Designing a minibinder against a DUF1987 domain

A lone tyrosine stands out among the helical residues at this site, with greasy side chains and a run of glutamates for company. It belongs to our target, a DUF1987 domain-containing protein from Bacteroidota, and facing it is a helical minibinder of 78 residues. Every structure and every change in binding here comes from computation, and none has been measured.

Target sequence: MDIIILKETYDTPKVVLDKDKGIFEISGRSYPEDTAEFYIPILGWITEYVENANENTKFVFKMDYFNSSSYKPFLDILLKLSKLSAAGGNVQVEWYYKEGDWNVKEAGEEFAEIVDLSFTYKTFE

Starting binder: MTEAERERLAASARRFFLILLGHKGEENVTEALLSRELEEFFRRRGLSVEGPDGAILEEIKRVIFADLRRRAAARAAQ

In silico complex, binder last:
């Protein structure tokens, strides 16, 4: 399946989705002008991926910042991964946050309370 | 609990509420559902739903329920 590689911008994250290399990462800053437009292809890719997923999936969120409009697409990504996990896939979420950024860390914990996935929290910088 | 800790808890509860609205659909979240979810939110954090912690929970509910009602009124006005 095709690879997604999006360079980060001031208001949109870097995205790398590569099934063959096993790389699944969203990082940087997310407050797109049109949030639905930005995330539609990403969600479409993940929908296709979960139909024929790798045995192990490690999905990385490494956010400097994300706004409330990003909550729904993040949740939708995580719910698709949760369905993969419920179907027997081995899925792990790595949730990075900058040291001392309790808002980003706590947001990860709040997502984890709604989705049925194993989260690992890691600091960066 | 310090005032700073209460403010962080309230902010966390509000993020959880917004995520929950996205998950369930805004029109499908009742005050009864939200009350149960916020009580579990407290329990997962080792907080009581009674006593001093319960008073904090009730203040958080008051603010979030006001937001839920404003959203419902906005939908009805369309």
């Amino acid at each position: 399946m095709d690879i997604i590689i999006l360079k980060e911008t001031y208001d949109t994250p870097k995205v790398v989705l590569d099934k063959d290399k096993g790389i699944f990462e969203i990082s940087g800053r997310s407050y797109p002008e049109d949030t639905a437009e930005f995330y539609i292809p990403i969600l479409g890719w993940i929908t296709e991926y979960v139909e024929n997923a790798n045995e192990n999936t490690k999905f990385v969120f490494k956010m400097d910042y994300f706004n409330s409009s990003s909550y729904k697409p993040f949740l939708d990504i995580l719910l698709k991964l949760s369905k993969l996990s419920a179907a027997g896939g081995n899925v792990q979420v790595e949730w990075y946050y900058k040291e001392g950024d309790w808002n980003v860390k706590e947001a990860g914990e709040e997502f984890a309370e709604i989705v049925d996935l194993s989260f690992t929290y890691k600091t960066f910088e | 609990m310090t005032e700073a800790e209460r403010e962080r808890l309230a902010a966390s509860a509000r993020r959880f509420f917004l995520i929950l609205l996205g998950h369930k659909g805004e029109e499908n979240v009742t005050e009864a559902l939200l009350s149960r979810e916020l009580e579990e939110f407290f329990r997962r954090r080792g907080l009581s739903v009674e006593g001093p912690d319960g008073a904090i929970l009730e203040e958080i509910k008051r603010v979030i329920f006001a937001d839920l009602r404003r959203r419902a009124a906005a939908r009805a006005a369309q």

The binder meets the site with its first and second helices. Every swap is made in the binder, and each candidate is compared with the incumbent, the best design so far. The tyrosine, Tyr71, and all residues with higher numbers below are the target's; those with lower numbers are the binder's.

1. Problem: What happens if we change arginine 15 to lysine in the first helix and arginine 45 to serine in the second? Solution: The candidate is predicted to bind far worse, and the starting design stays. Arg15 packs on the target's Tyr71 and Glu110 and forms salt bridges with Glu106 and Glu110, while Arg45 pairs with Glu113. With both replaced, no reliable pose emerges. Weaker charge pairing is a plausible cause, but we cannot divide the blame.

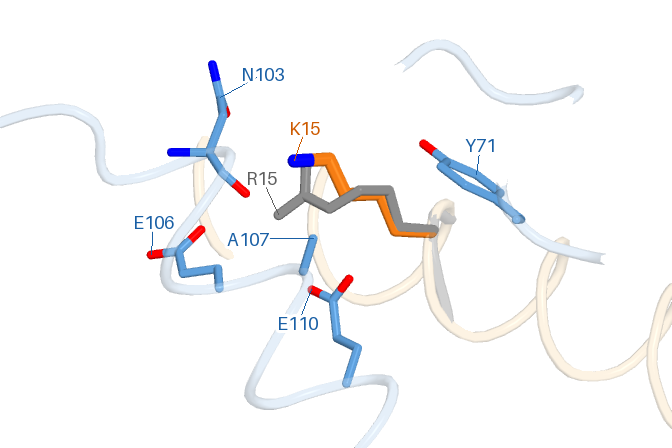
Arginine 15 to lysine, laid onto the earlier pose near Tyr71, Glu106 and Glu110, with the old side chain gray, the new one orange and target residues blue. Each close-up shows one of several predicted models, with close polar atoms joined by dashes; some don't hold up in repeat predictions, and the text doesn't count them.

2. Problem: How does leucine 20 to valine, in the first helix, fare? Solution: It is predicted to be harmful and is dropped. Either side chain only grazes the target's Ile114, and Arg15 even gains a hydrogen bond to Asn103, so the contacts do not explain the loss.

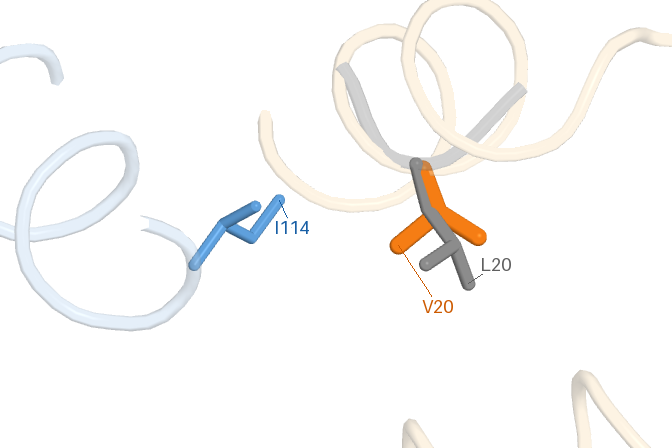
Leucine 20 to valine, beside the target's Ile114.

3. Problem: What of glycine 22 to phenylalanine with histidine 23 to leucine, both in the first helix? Solution: The modelled interface deteriorates, and the incumbent stands. Gly22 hardly reaches the target's Lys72 and Leu75, whereas Phe22 rests against Tyr71 and Lys72. However, Leu23 keeps only Leu79 and Ile114, giving up the histidine's contact with Leu75, and the binder's Leu18 leaves Tyr71. The new packing may not repay these losses.

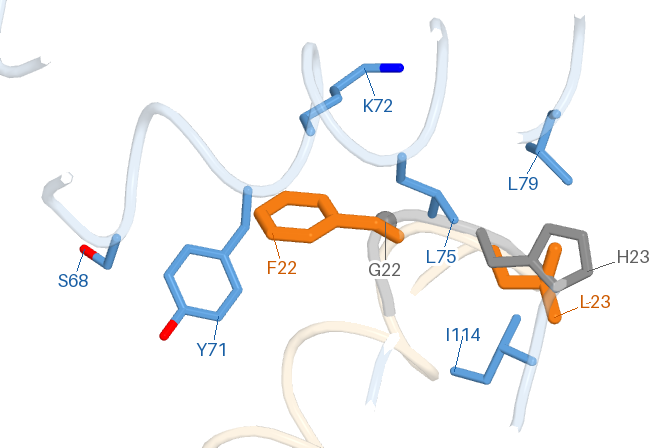
Glycine 22 to phenylalanine and histidine 23 to leucine, with the target's Tyr71, Lys72, Leu75, Leu79 and Ile114.

4. Problem: How does the first helix take isoleucine 19 to tyrosine? Solution: The swap is predicted to be strongly deleterious, so we discard it. Ile19 nestles among the target's Tyr71, Leu75, Glu110, Phe111 and Ile114, while the tyrosine version cannot be placed with confidence. A rigid ring tipped with a hydroxyl is probably too bulky and polar for this largely greasy hollow.

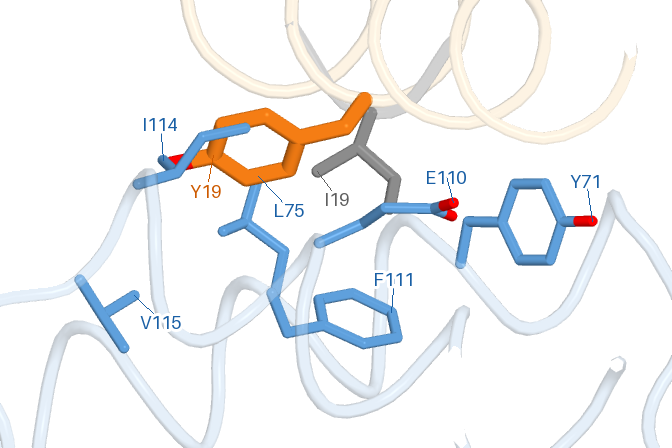
Isoleucine 19 to tyrosine, laid onto the earlier pose among the target's Tyr71, Leu75, Phe111 and Ile114.

5. Problem: And isoleucine 19 to methionine? Solution: This candidate is predicted to bind better and becomes the incumbent. Met19 retains the target's Tyr71, Glu110, Phe111 and Ile114, and trades Leu75 for Ala107. Nearby, Leu20 settles against Ile114, though Arg15 comes off Tyr71. Methionine is unbranched and flexible, which may let it follow the hollow more closely.

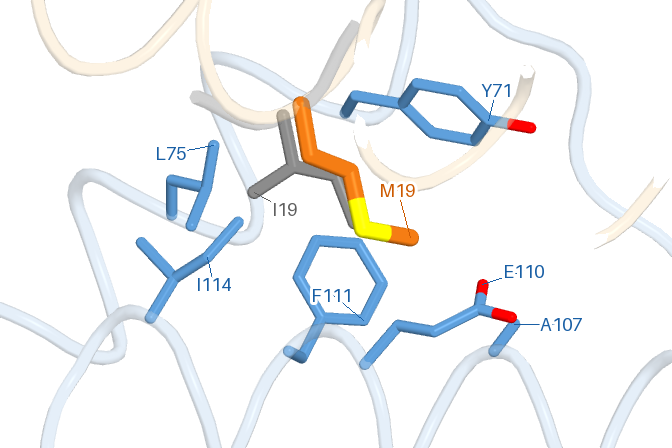
Isoleucine 19 to methionine, with the target's Tyr71, Leu75, Ala107, Phe111 and Ile114.

6. Problem: What follows from methionine 19 to leucine, together with phenylalanine 65 to alanine in the third helix? Solution: The pair is predicted to be very harmful, and the incumbent remains. No dependable pose is found to replace the one with Met19 in the hollow. Branched leucine may fit there poorly. Alternatively, although Phe65 has no lasting contact with the target, removing its ring could loosen the binder's own fold.

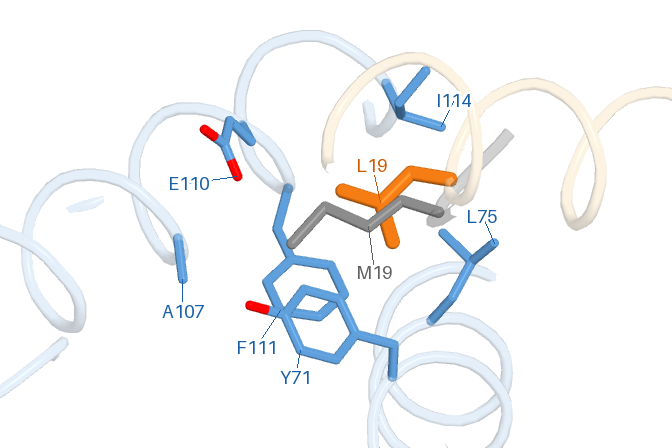
Methionine 19 to leucine, with the target's Tyr71, Ala107, Phe111 and Ile114.

7. Problem: What does arginine 45 to lysine do on its own? Solution: The modelled interface deteriorates sharply, so arginine stays. Arg45 forms a salt bridge with the target's Glu113, but Lys45 holds no steady contact. Leu20 also slips off Ile114, while His23 picks up Leu75. Since the charge is unchanged, arginine's longer reach and broad, hydrogen-bonding guanidinium group seem to be what matters.

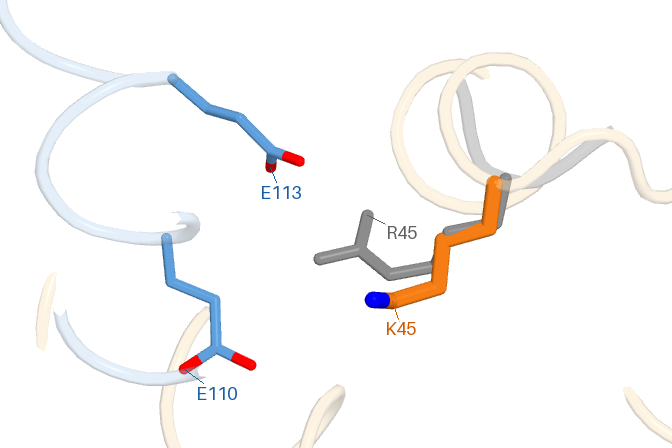
Arginine 45 to lysine, near the target's Glu110 and Glu113.

8. Problem: Where do serine 12 to arginine and histidine 23 to alanine, both in the first helix, take us? Solution: Together they are predicted to be beneficial, and both enter the incumbent. Ser12 offers a hydrogen bond to the target's Glu110; Arg12 lies along Glu106 and forms salt bridges with Glu106, Glu109 and Glu110. Ala23 touches Leu75 in place of the histidine's Leu79 and Ile114. Arg15 rearranges, giving up its bridge to Glu106 and its packing on Glu110 for contacts with Tyr71, Ala107 and the backbone of Asn103. A long cation suits this acidic patch, but neither swap can be credited alone.

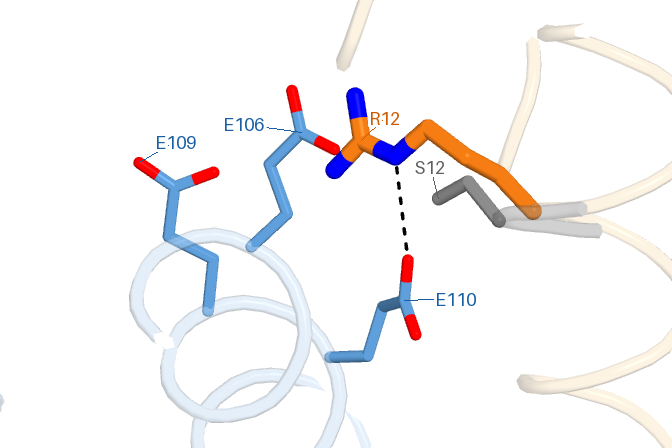
Serine 12 to arginine, with the target's Glu106, Glu109 and Glu110.

9. Problem: What is the effect of arginine 12 to asparagine? Solution: Predicted binding is much worse, and we keep Arg12. Its bridges to the target's Glu106, Glu109 and Glu110 give way to a complex with no trustworthy pose. Asparagine is presumably too short, and lacks the charge, to hold these glutamates. The earlier designs manage with serine, so the dependence on arginine may be particular to this incumbent.

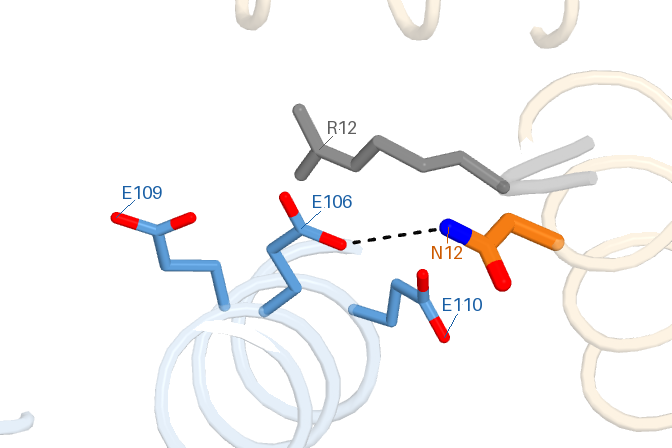
Arginine 12 to asparagine, facing the target's Glu106, Glu109 and Glu110.

10. Problem: Suppose we change arginine 15 to methionine and arginine 45 to histidine; what then? Solution: The combination is predicted to be severely deleterious and is set aside. In the incumbent, Arg15 packs on the target's Tyr71 and Ala107, hydrogen bonds to Asn103 and pairs with Glu110, and Arg45 pairs with Glu113. The candidate finds no convincing placement. Methionine can mimic arginine's greasy stem but not its polar head, and histidine is short and mostly uncharged, so either could be responsible.

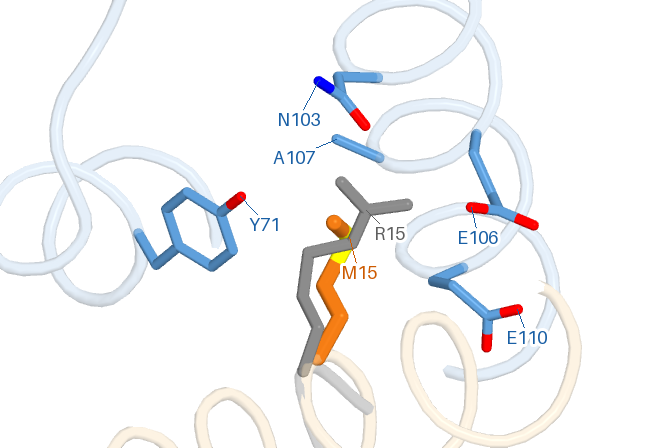
Arginine 15 to methionine, with the target's Tyr71, Asn103, Ala107 and Glu110.

11. Problem: How about leucine 20 to tyrosine, with arginine 44 to histidine in the second helix? Solution: The modelled interface deteriorates greatly, leaving the incumbent in place. Tyr20, like the leucine, merely brushes the target's Ile114. His44 still leans on Glu113 but lacks the salt bridge that Arg44 makes. That lost bridge is the visible suspect, although valine has already shown that position 20 can matter without a clear contact.

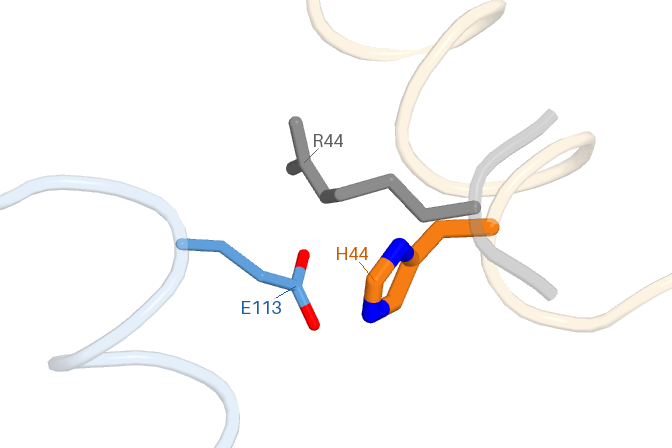
Arginine 44 to histidine, beside the target's Glu113.

12. Problem: What comes of arginine 8 to methionine, early in the first helix, plus arginine 45 to methionine? Solution: This candidate is predicted to bind far worse and goes no further. Arg8 bridges to the target's Glu106 and Arg45 to Glu113. Neutral methionine can form neither bridge, and the pose becomes uncertain. Since changing Arg45 alone is so costly, we learn little about Arg8.

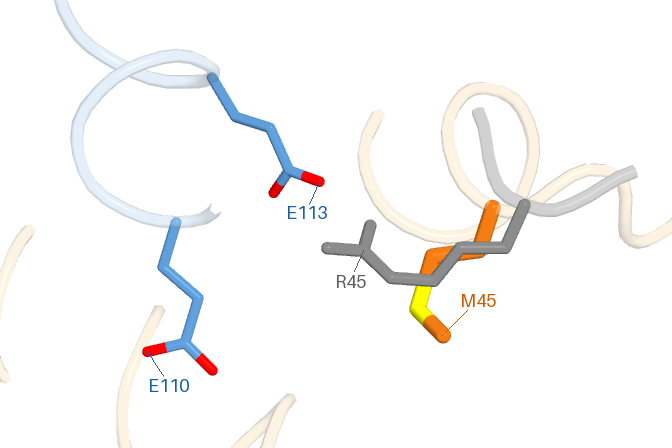
Arginine 45 to methionine, near the target's Glu110 and Glu113.

13. Problem: And if the swaps are arginine 8 to lysine and arginine 45 to phenylalanine? Solution: They are predicted to be highly harmful, and neither is kept. The pose with bridges to the target's Glu106 and Glu113 has no credible successor. Lysine preserves the charge at position 8, but a phenyl ring at 45 cannot form a salt bridge, which may be explanation enough.

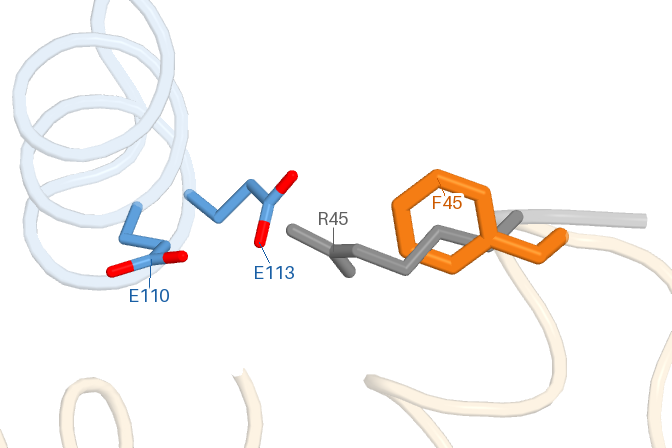
Arginine 45 to phenylalanine, laid onto the earlier pose near the target's Glu110 and Glu113.

14. Problem: What do glycine 22 to leucine and phenylalanine 65 to leucine bring? Solution: The modelled interface improves, and the incumbent takes both swaps. Where glycine barely meets the target, Leu22 packs against Tyr71, Lys72 and Leu75, although Leu18 loses Tyr71. Position 65 has no steady target contact before or after. Leucine favors a helix more than glycine does and, unlike the earlier Phe22, packs on Leu75. That is an attractive explanation, but Leu65 may contribute through the fold.

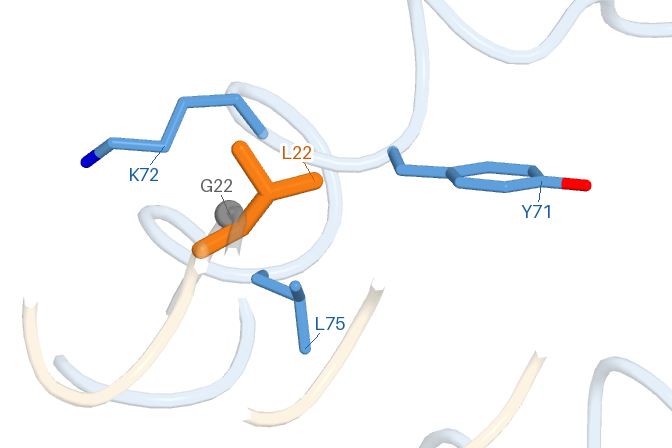
Glycine 22 to leucine, with the target's Tyr71, Lys72 and Leu75.

15. Problem: In the second helix, what results from phenylalanine 41 to arginine with arginine 44 to glutamine? Solution: Binding is predicted to be much worse, so the incumbent holds. Phe41 only skims the target's Glu110 and Glu113, and Arg41 does pack and pair with Glu113. Yet Gln44 scarcely touches that glutamate, losing the packing and bridge of Arg44, and Arg45 loses its bridge too. The new arginine apparently cannot stand in for the original arrangement.

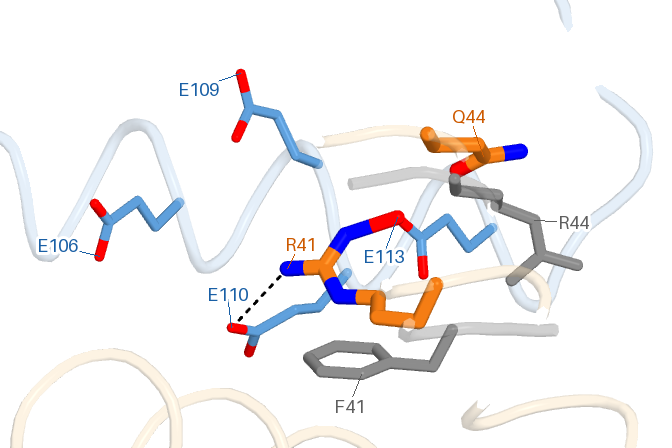
Phenylalanine 41 to arginine and arginine 44 to glutamine, with the target's Glu110 and Glu113.

16. Problem: How does phenylalanine 16 to valine, in the first helix, turn out? Solution: The swap is predicted to be strongly deleterious, and Phe16 is retained. Its ring covers the target's Ile114, whereas Val16 sits against Glu110. Leu20 gains Ile114 and Arg15 gains packing on Glu110, but Arg15 loses Ala107, Leu22 loses Tyr71 and Ala23 loses Leu75. These scattered changes suggest that the large ring helps seat the whole helix.

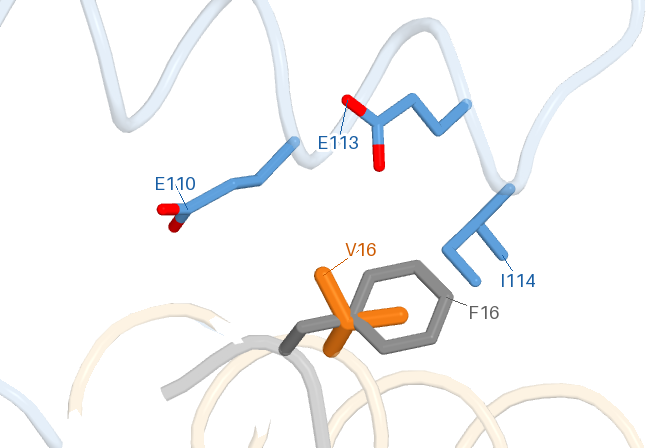
Phenylalanine 16 to valine, with the target's Glu110, Glu113 and Ile114.

The best design overall is candidate 14, which differs from the start by Arg12, Met19, Leu22, Ala23 and Leu65. It is predicted to bind far better than the starting design, and its interface is modelled with confidence.

Final binder: MTEAERERLAARARRFFLMLLLAKGEENVTEALLSRELEEFFRRRGLSVEGPDGAILEEIKRVILADLRRRAAARAAQ

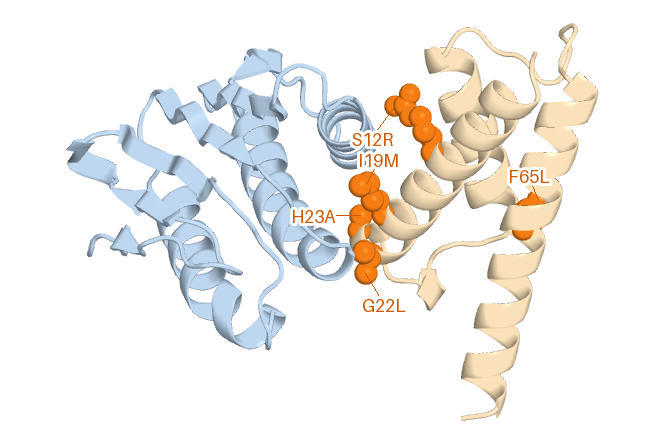
The whole final complex, with the target pale blue, the binder pale orange and side chains that differ from the start as orange spheres.

What does this target want from a binder? The predictions favor nonpolar side chains along the first helix: a large ring at 16 over the target's Ile114, and flexible methionine at 19 among Tyr71, Phe111 and Ile114. Leucine at 22 and alanine at 23 add packing around Leu75, though each succeeds only in a paired swap.

For the target's acidic stretch, the predictions favor arginines on the binder: at 12 for Glu106, Glu109 and Glu110, at 15 for Asn103 and Glu110, and at 44 and 45 for Glu113. The evidence is cleanest at 12 and 45, where single swaps test it. They argue against tyrosine at 19, valine at 16 or 20, and trading these arginines for shorter or neutral residues; at 45, even lysine falls well short.